# Mutating a nanobody against a bacterial HotDog protein

A lysine on a short helix stood out on the target, a bacterial HotDog ACOT-type domain-containing protein: in the starting model, the binder's framework and CDR3 converged on it. The binder was a 118-residue nanobody (VHH). All structures were predictions, and every effect on binding was computed from them, not measured.

Target sequence: MEKVTSNICKTKDIGTYGNLFGGVMLAWVDEAAGIYAMKKTGEKHMVTLRFGEVLFRKPVKVGDIVEFYCGNGKVGNSSFSFDIKAVVDGIDVFSTDCTLVALDSEGRPKTIDQK

Starting nanobody: EVQLQESGGGLVQAGGSLRLSCAASGSSISFAILGWYRQAPGKQREVVAVILRSGITNYVDSVKGRFTISRDNAKNTVYLQMNSLKPEDTAVYYCNVRIFRRGVREEWGKGTLVTVSS

Backbone model:
Amino acid sequence: MEKVTSNICKTKDIGTYGNLFGGVMLAWVDEAAGIYAMKKTGEKHMVTLRFGEVLFRKPVKVGDIVEFYCGNGKVGNSSFSFDIKAVVDGIDVFSTDCTLVALDSEGRPKTIDQK
Amino acid sequence: EVQLQESGGGLVQAGGSLRLSCAASGSSISFAILGWYRQAPGKQREVVAVILRSGITNYVDSVKGRFTISRDNAKNTVYLQMNSLKPEDTAVYYCNVRIFRRGVREEWGKGTLVTVSS
Repeated sequence: MEKVTSNICKTKDIGTYGNLFGGVMLAWVDEAAGIYAMKKTGEKHMVTLRFGEVLFRKPVKVGDIVEFYCGNGKVGNSSFSFDIKAVVDGIDVFSTDCTLVALDSEGRPKTIDQK
Repeated sequence: EVQLQESGGGLVQAGGSLRLSCAASGSSISFAILGWYRQAPGKQREVVAVILRSGITNYVDSVKGRFTISRDNAKNTVYLQMNSLKPEDTAVYYCNVRIFRRGVREEWGKGTLVTVSS
């Protein structure tokens, strides 16, 4: 697993129960996923096709530094699938897997050219 | 650089509806992560709704079933449809965009005031 991004949980990011709002966590996950996929495939236009099982494992509090890790990438014809997790202080707080699709300039799936 | 401009705020009676728009310029929002936030008088800014690049949406509990975030890629615009408005929804509403090209960049609109009267 490779560290891709990090975010700090701020007061604006908190939901009803004083923990990081799940929607903000998912936004950070989608950001990390996009960055990782573009880095690994060299494609400039990657969009999330799907998330697998989404697991919110532990709450995240204001001031926590959330680190995002990605790995186990598999390239398909126009797709790239991999695992992603979020870690706070060495503890897994979130995990999922995802698939992104490479798009051409007209928004259609394109073949990923492997090196 | 992306620039954001909100519109659609105003005064509305409790139970009424408003549709907020946030027009973006300078970059396409088709692949951006978008959100709506609000700040009530004397309170800190808080998240209301987010929409992912995939179209997946998520809402804070206080607005679920009443508010809908959406995007129109052709108009480079994000919307917040607000139904069944309550006085506690009174706030300045801000749109937010996160673009991750050449690092993470977050931009905010200037805000639009929504006032819900009893």

Residues were numbered sequentially along each chain, not by an antibody scheme. The lysine, target Lys12, formed a salt bridge with binder Glu106 and backbone hydrogen bonding with binder Val47, while binder Tyr37 and Trp108 lay against it. The CDRs covered a helix bearing target Asp30 and Glu31 and reached the strand beside it. Each variant was built on, and compared with, the best design so far, called the working design.

## CDR2 and its neighbors on the helix and strand

S54H+Y59W ranked lower than the starting design. Binder Ser54 had rested on target Thr48, and binder Tyr59 had only grazed target Phe21. The variant could not be placed reliably on the target, so its new contacts were unknown, and either larger ring could have been responsible.

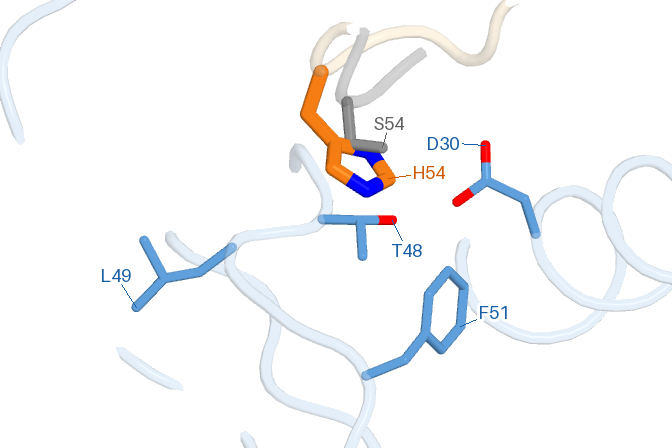
S54H near target Asp30, Thr48, Leu49 and Phe51, with the old side chain in gray, the new one in orange and target residues in blue. Each close-up shows one of several predicted models, with close polar atoms joined by dashes; the description keeps to bonds found in a majority of the models.

With Y59F+V104Y, the modelled interaction got weaker. The first mutation removed a hydroxyl at the margin of the site, and the second put a large ring where binder Val104, in CDR3, had touched target Glu31. No dependable binding geometry emerged to distinguish their effects.

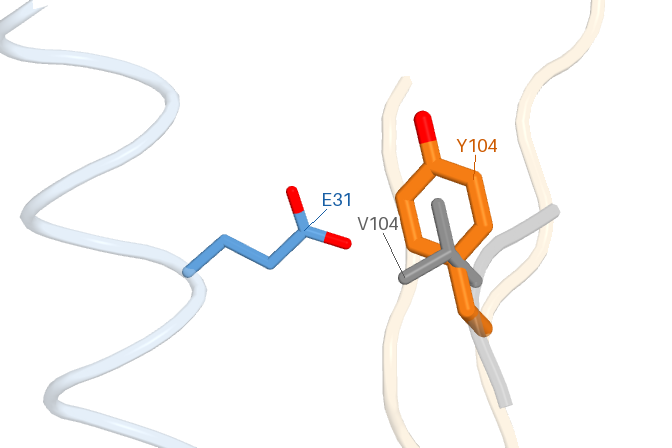
V104Y beside target Glu31.

F31V+L52F also came out behind in the prediction. Binder Phe31, in CDR1, had covered target Val47, while binder Leu52 had sat against target Leu26, Ala27 and Asp30. Valine may have lost reach, or phenylalanine may have crowded the helix, but the model was too uncertain to tell.

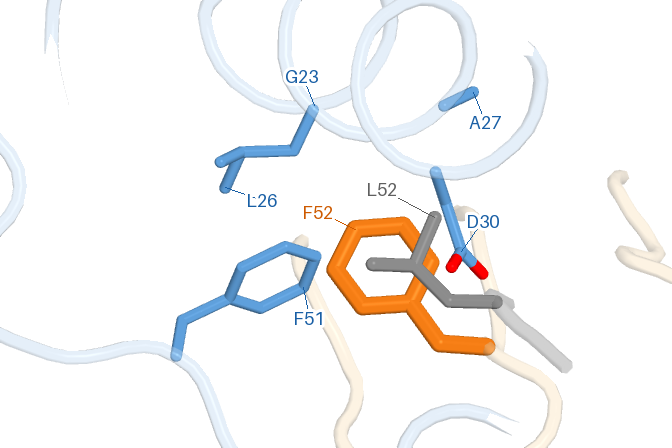
L52F with target Gly23, Leu26, Ala27, Asp30 and Phe51.

Predicted affinity was far lower for I33K+V50P. Binder Ile33 had contacted target Ala27, Asp30 and Glu31, and binder Val50 had lain over target Gly23. The complex was poorly defined despite the acids available to lysine. Burying a charge could have been costly, as could placing proline, which lacks a backbone NH, in a nanobody strand.

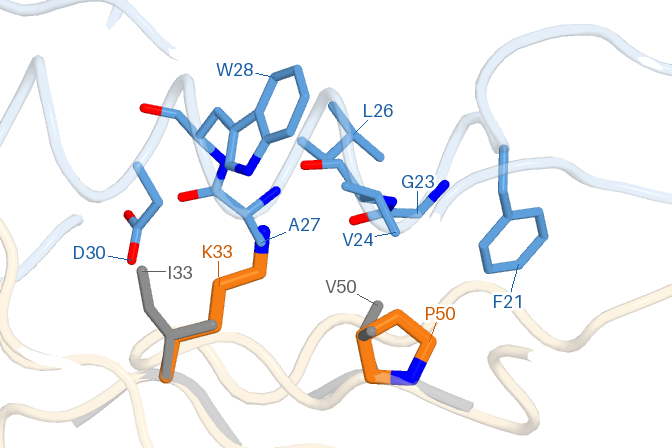
I33K+V50P overlaid on the earlier design's pose, near target Phe21, Gly23, Ala27 and Asp30.

S54L+N58P ranked higher and became the working design. Whereas serine had reached only target Thr48, binder Leu54 also lay against target Arg50 and Phe51. Binder Pro58 kept the asparagine's contacts with target Phe21 and Gly23. Added nonpolar surface and a stiffer CDR2 were both plausible benefits, although neither mutation was tested alone.

The gain came despite losses elsewhere: binder Ile56 left target Phe51, and binder Phe100 left target Gly34. Binder Arg98 gave up its hydrogen bond to target Asn7 and came close to the like charge of target Lys12.

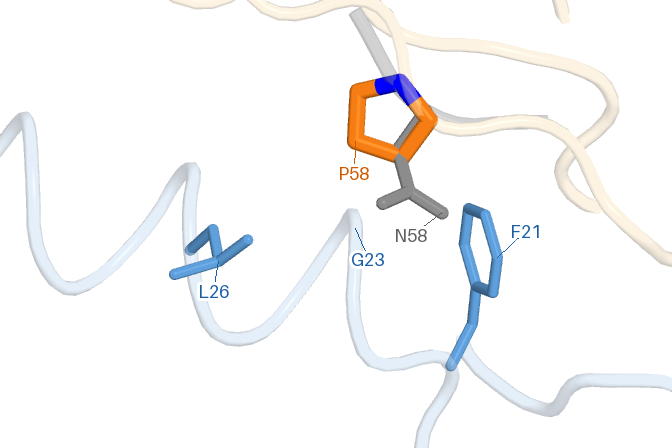
N58P beside target Phe21, Gly23 and Leu26.

L54Y+Y59W ranked far below the new working design. It replaced the leucine lying along the target strand with a rigid, hydroxyl-bearing ring and again enlarged binder position 59. The prediction did not settle on a binding mode, leaving crowding at either position as a possible cause.

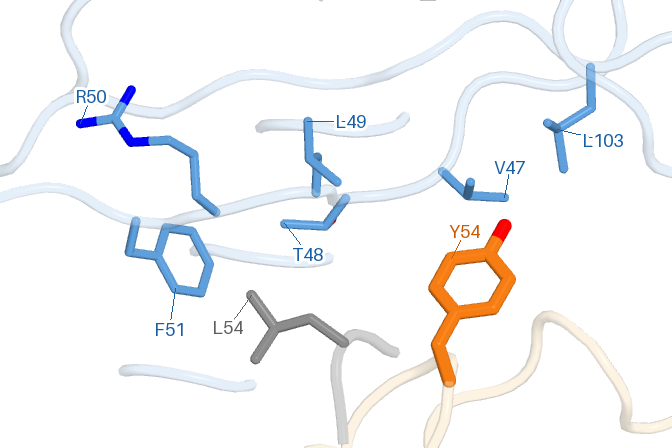
L54Y overlaid on the earlier design's pose, near target Thr48, Leu49, Arg50 and Phe51.

## CDR1, CDR3 and the acidic helix face

S28T left the ranking essentially unchanged and was not kept. Neither serine nor threonine at this CDR1 position made a persistent contact with the target, so the extra methyl group had little to act on. Binder Phe100 regained its contact with target Gly34, to no evident advantage.

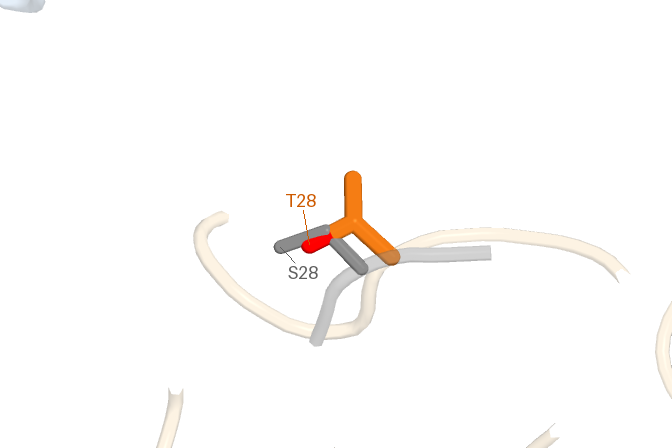
S28T, with no target residue close enough to be drawn.

For L54Y+R98K, the modelled interaction became much weaker. Binder Arg98 had formed a salt bridge with target Glu31. Lysine preserved the charge, but is shorter and offers fewer hydrogen-bonding directions. No trustworthy complex was obtained, and since tyrosine at binder position 54 had already appeared in a poor variant, the loss could not be assigned to lysine.

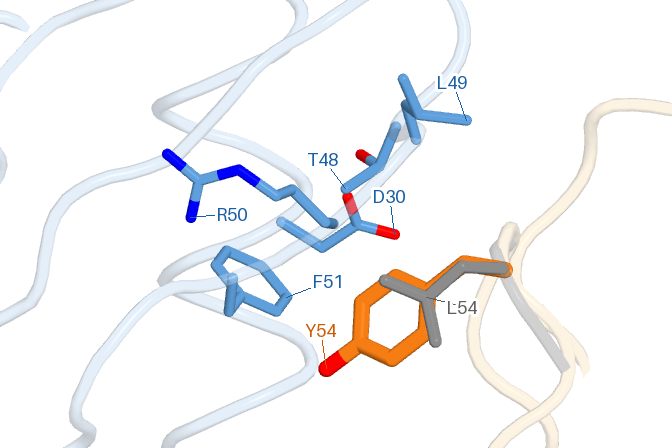
L54Y with target Asp30, Thr48, Arg50 and Phe51.

R53Y+V104I fell far behind in the prediction. Binder Arg53 had made a salt bridge and a backbone hydrogen bond with target Asp30, and had also hydrogen-bonded to target Thr48 and the Met46 backbone. Binder Val104 had touched target Glu31 and Ile35. The variant's placement was uncertain. A stiff ring may have fitted the polar junction of helix and strand badly, although the added isoleucine could also have contributed.

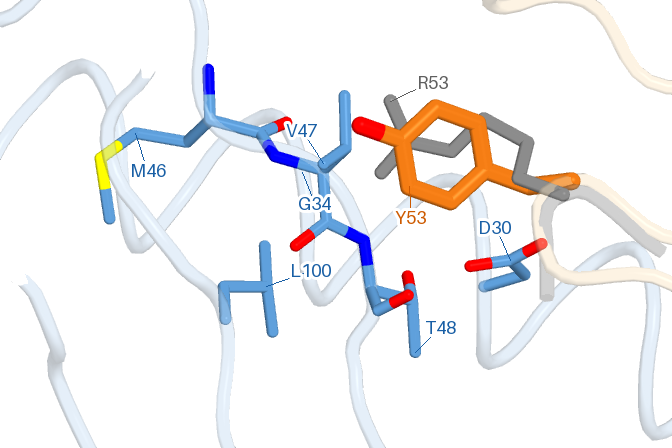
R53Y overlaid on the earlier design's pose, near target Asp30, Met46, Val47 and Thr48.

Predicted affinity rose with R53T+F100Y, and both mutations were carried forward. Binder Thr53 gave up the arginine's salt bridge and its bonds to the target strand, but hydrogen-bonded to target Asp30 through both side chain and backbone. A positive charge was therefore not required there. Binder Tyr100 covered target Gly34 and Ile35 in addition to Glu31 and Met38, which phenylalanine had touched. Binder Arg98 also recovered its bond to target Asn7 and moved clear of target Lys12.

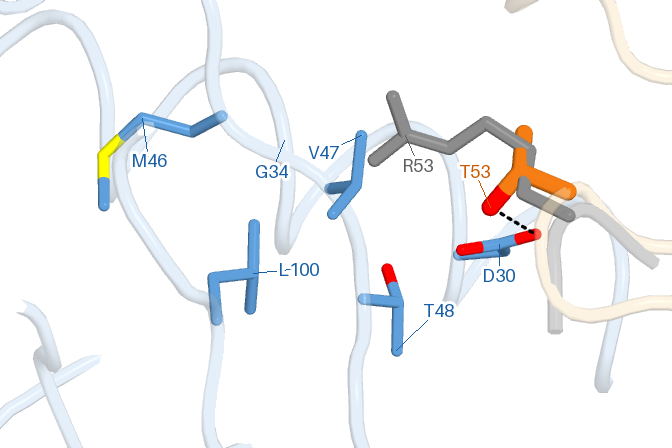
R53T with target Asp30, Gly34, Met46 and Thr48.

F31A ranked worse. Binder Phe31 had lain across target His45 and Val47, whereas alanine made no lasting contact. As a single mutation, it indicated that this end of the target strand rewarded a side chain large enough to cover it.

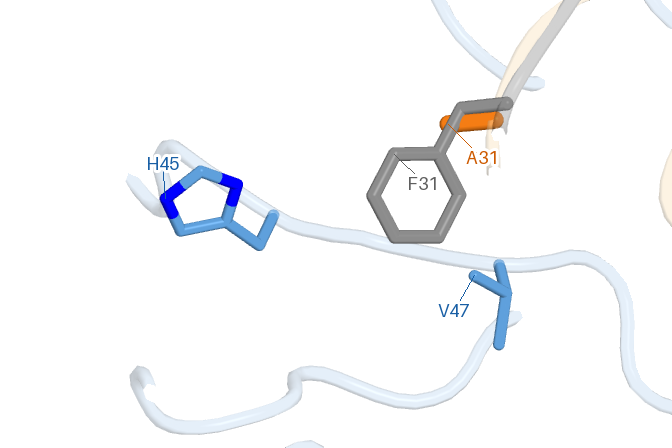
F31A beside target His45 and Val47.

The modelled interaction weakened sharply with I33R+R101I. Binder Arg101 had no stable target contact in this working design, whereas binder Ile33 sat directly on target Ala27, Asp30 and Glu31. The variant had no well-defined pose. Together with the earlier lysine variant, it suggested that a long, charged side chain fitted position 33 poorly, although each had a second mutation.

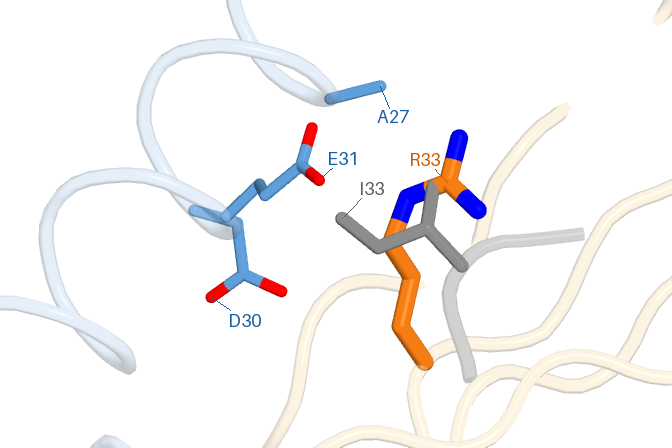
I33R facing target Ala27, Asp30 and Glu31.

L52F+Y59H ranked much lower. Binder Leu52 had still been seated on target Leu26, Ala27 and Asp30, with binder Tyr59 only brushing target Phe21. As before with phenylalanine at position 52, the complex was not modelled with confidence. That repetition hinted at limited room against the helix, without excluding an effect of the histidine.

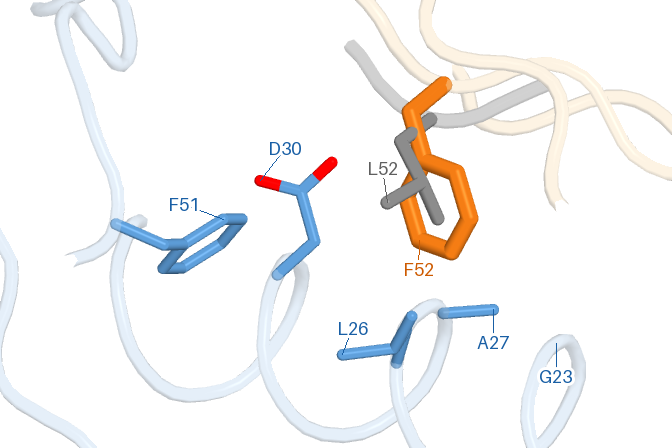
L52F overlaid on the earlier design's pose, near target Leu26, Ala27, Asp30 and Phe51.

R102S came out ahead in the prediction and joined the working design. Neither arginine nor serine at this CDR3 position touched the target consistently, so the contacts did not explain the improvement. An indirect effect on loop shape or charge was possible.

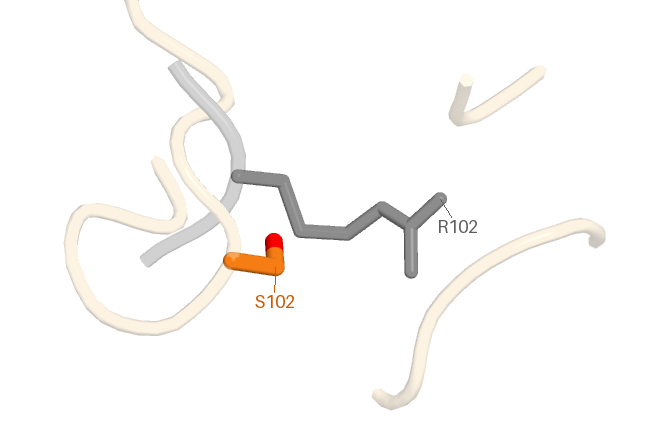
R102S, with no target residue near enough to be shown.

Predicted affinity dropped steeply with R98L. Binder Arg98 had lain against target Glu31, formed a salt bridge with it and hydrogen-bonded to target Asn7. Leucine could supply neither polar interaction, and the variant had no reliable placement. This single mutation marked the arginine as a likely anchor.

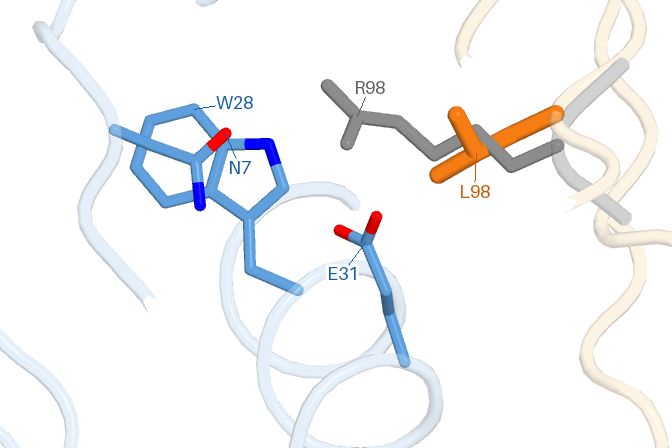
R98L with target Asn7, Trp28 and Glu31.

Y100F, a reversion to the starting residue, ranked lower. Both rings contacted target Glu31, Gly34, Ile35 and Met38, so the packing partners did not account for the difference. The comparison nevertheless isolated the hydroxyl as favorable, perhaps because it could approach polar backbone groups on the neighboring target strand.

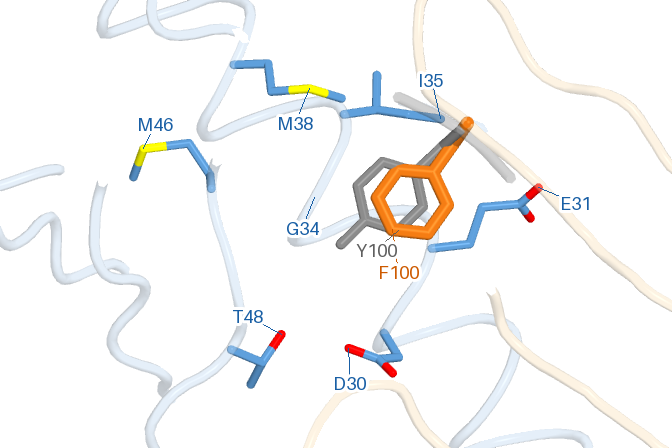
Y100F among target Glu31, Gly34, Ile35, Met38 and Met46.

I33W+Y59Q came out far behind in the prediction, without a credible binding geometry. Tryptophan was probably too bulky for the place binder Ile33 occupied over target Ala27, Asp30 and Glu31. Glutamine also removed the ring of binder Tyr59. Every variant altered at position 59 had ranked worse, but always with another mutation, so the role of that marginal residue remained unresolved.

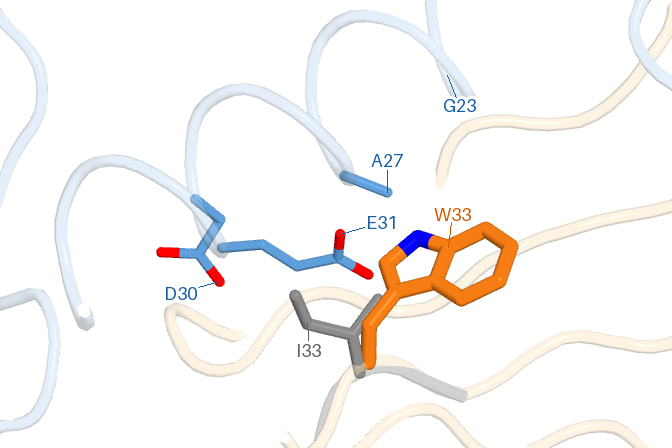
I33W near target Gly23, Ala27, Asp30 and Glu31.

## The junction of helix and strand

I56L+R101M strengthened the modelled interaction and became the working design. Binder Ile56 had lacked a steady partner, and leucine made only a glancing contact with target Leu26. Binder Arg101, which by then touched target Met38 and hydrogen-bonded to the Met46 backbone, gave way to a methionine lying on target His45 and Val47. Its flexible, nonpolar chain plausibly suited the patch also covered by binder Phe31.

Elsewhere, binder Arg105 gained contact with target Glu31, and binder Leu52 lost contact with target Asp30. The separate contributions of the two mutations were not established.

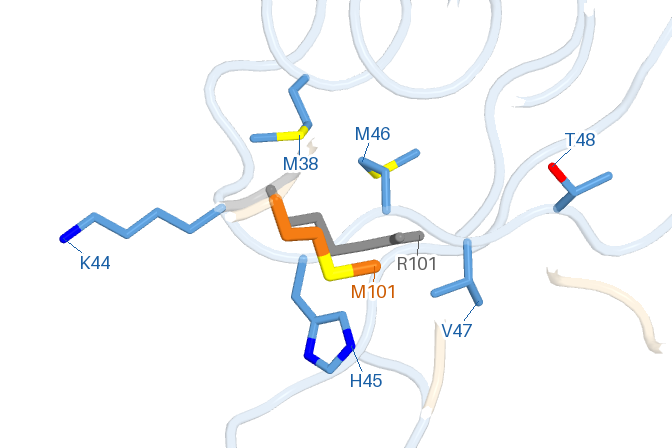
R101M with target Met38, His45, Met46 and Val47.

T53K ranked far worse. Binder Lys53 formed a salt bridge with target Asp30 and kept the backbone hydrogen bond, but lost the threonine's side-chain bonds to target Asp30 and Thr48. Binder Tyr100 also lost a hydrogen bond to the target Met46 backbone, while binder Arg45 and Arg98 lost packing against target Lys12 and Glu31, respectively. Arginine had been accommodated here earlier, so charge or length alone was an unlikely explanation. Lysine more probably failed to replace the hydrogen bonds spanning helix and strand, and disturbed its neighbors.

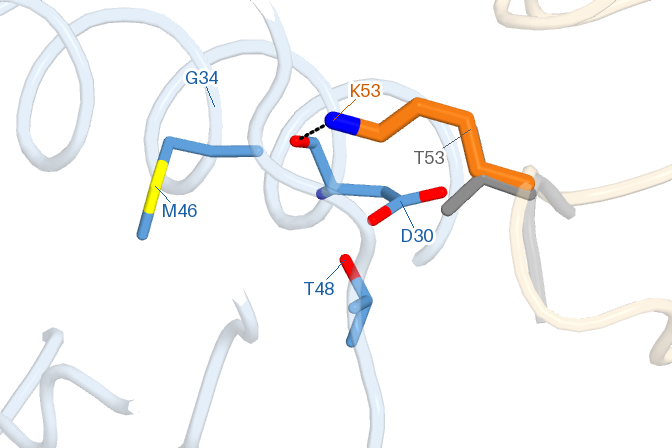
T53K with target Asp30, Gly34, Met46 and Thr48.

## The interface as a whole

The best design carried R53T+L54 in CDR2 alongside changes in CDR3; relative to the start, its full set of mutations was R53T+S54L+I56L+N58P+F100Y+R101M+R102S. It ranked far above the starting nanobody, and its interface was predicted with confidence.

Final nanobody: EVQLQESGGGLVQAGGSLRLSCAASGSSISFAILGWYRQAPGKQREVVAVILTLGLTPYVDSVKGRFTISRDNAKNTVYLQMNSLKPEDTAVYYCNVRIYMSGVREEWGKGTLVTVSS

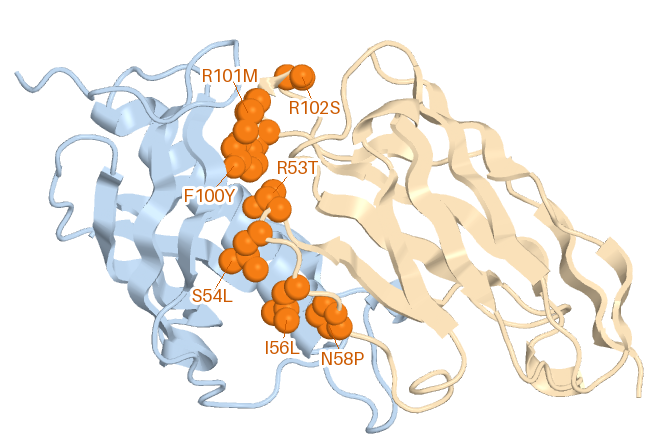
The whole final complex, with the target in pale blue, the binder in pale orange and the side chains that differ from the start as orange spheres.

The predictions favored polar partners matched to the target's acidic helix. Target Glu31 and Asn7 were served by binder Arg98, with binder Arg105 adding another salt bridge to Glu31. Target Asp30 and Thr48 were best met by the small hydroxyl-bearing binder Thr53. At binder position 100, tyrosine was preferred to phenylalanine, covering target Gly34, Ile35 and Met38 and bonding to the Met46 backbone.

Around these, the favored side chains were nonpolar. Binder Phe31 and Met101 covered target His45 and Val47, binder Leu54 lay along the target strand at Thr48, Arg50 and Phe51, and binder Ile33, Val50, Leu52 and Pro58 followed the target from Phe21 onto the helix. The binder's grip on target Lys12, through Tyr37, Val47, Glu106 and Trp108, persisted but was never tested by mutation.

The clearest changes to avoid were alanine at binder position 31, lysine at 53 and leucine at 98. On weaker evidence from paired mutations, the predictions also disfavored charged or bulky residues at binder position 33, proline at 50 and aromatic rings at 52, 53 and 54.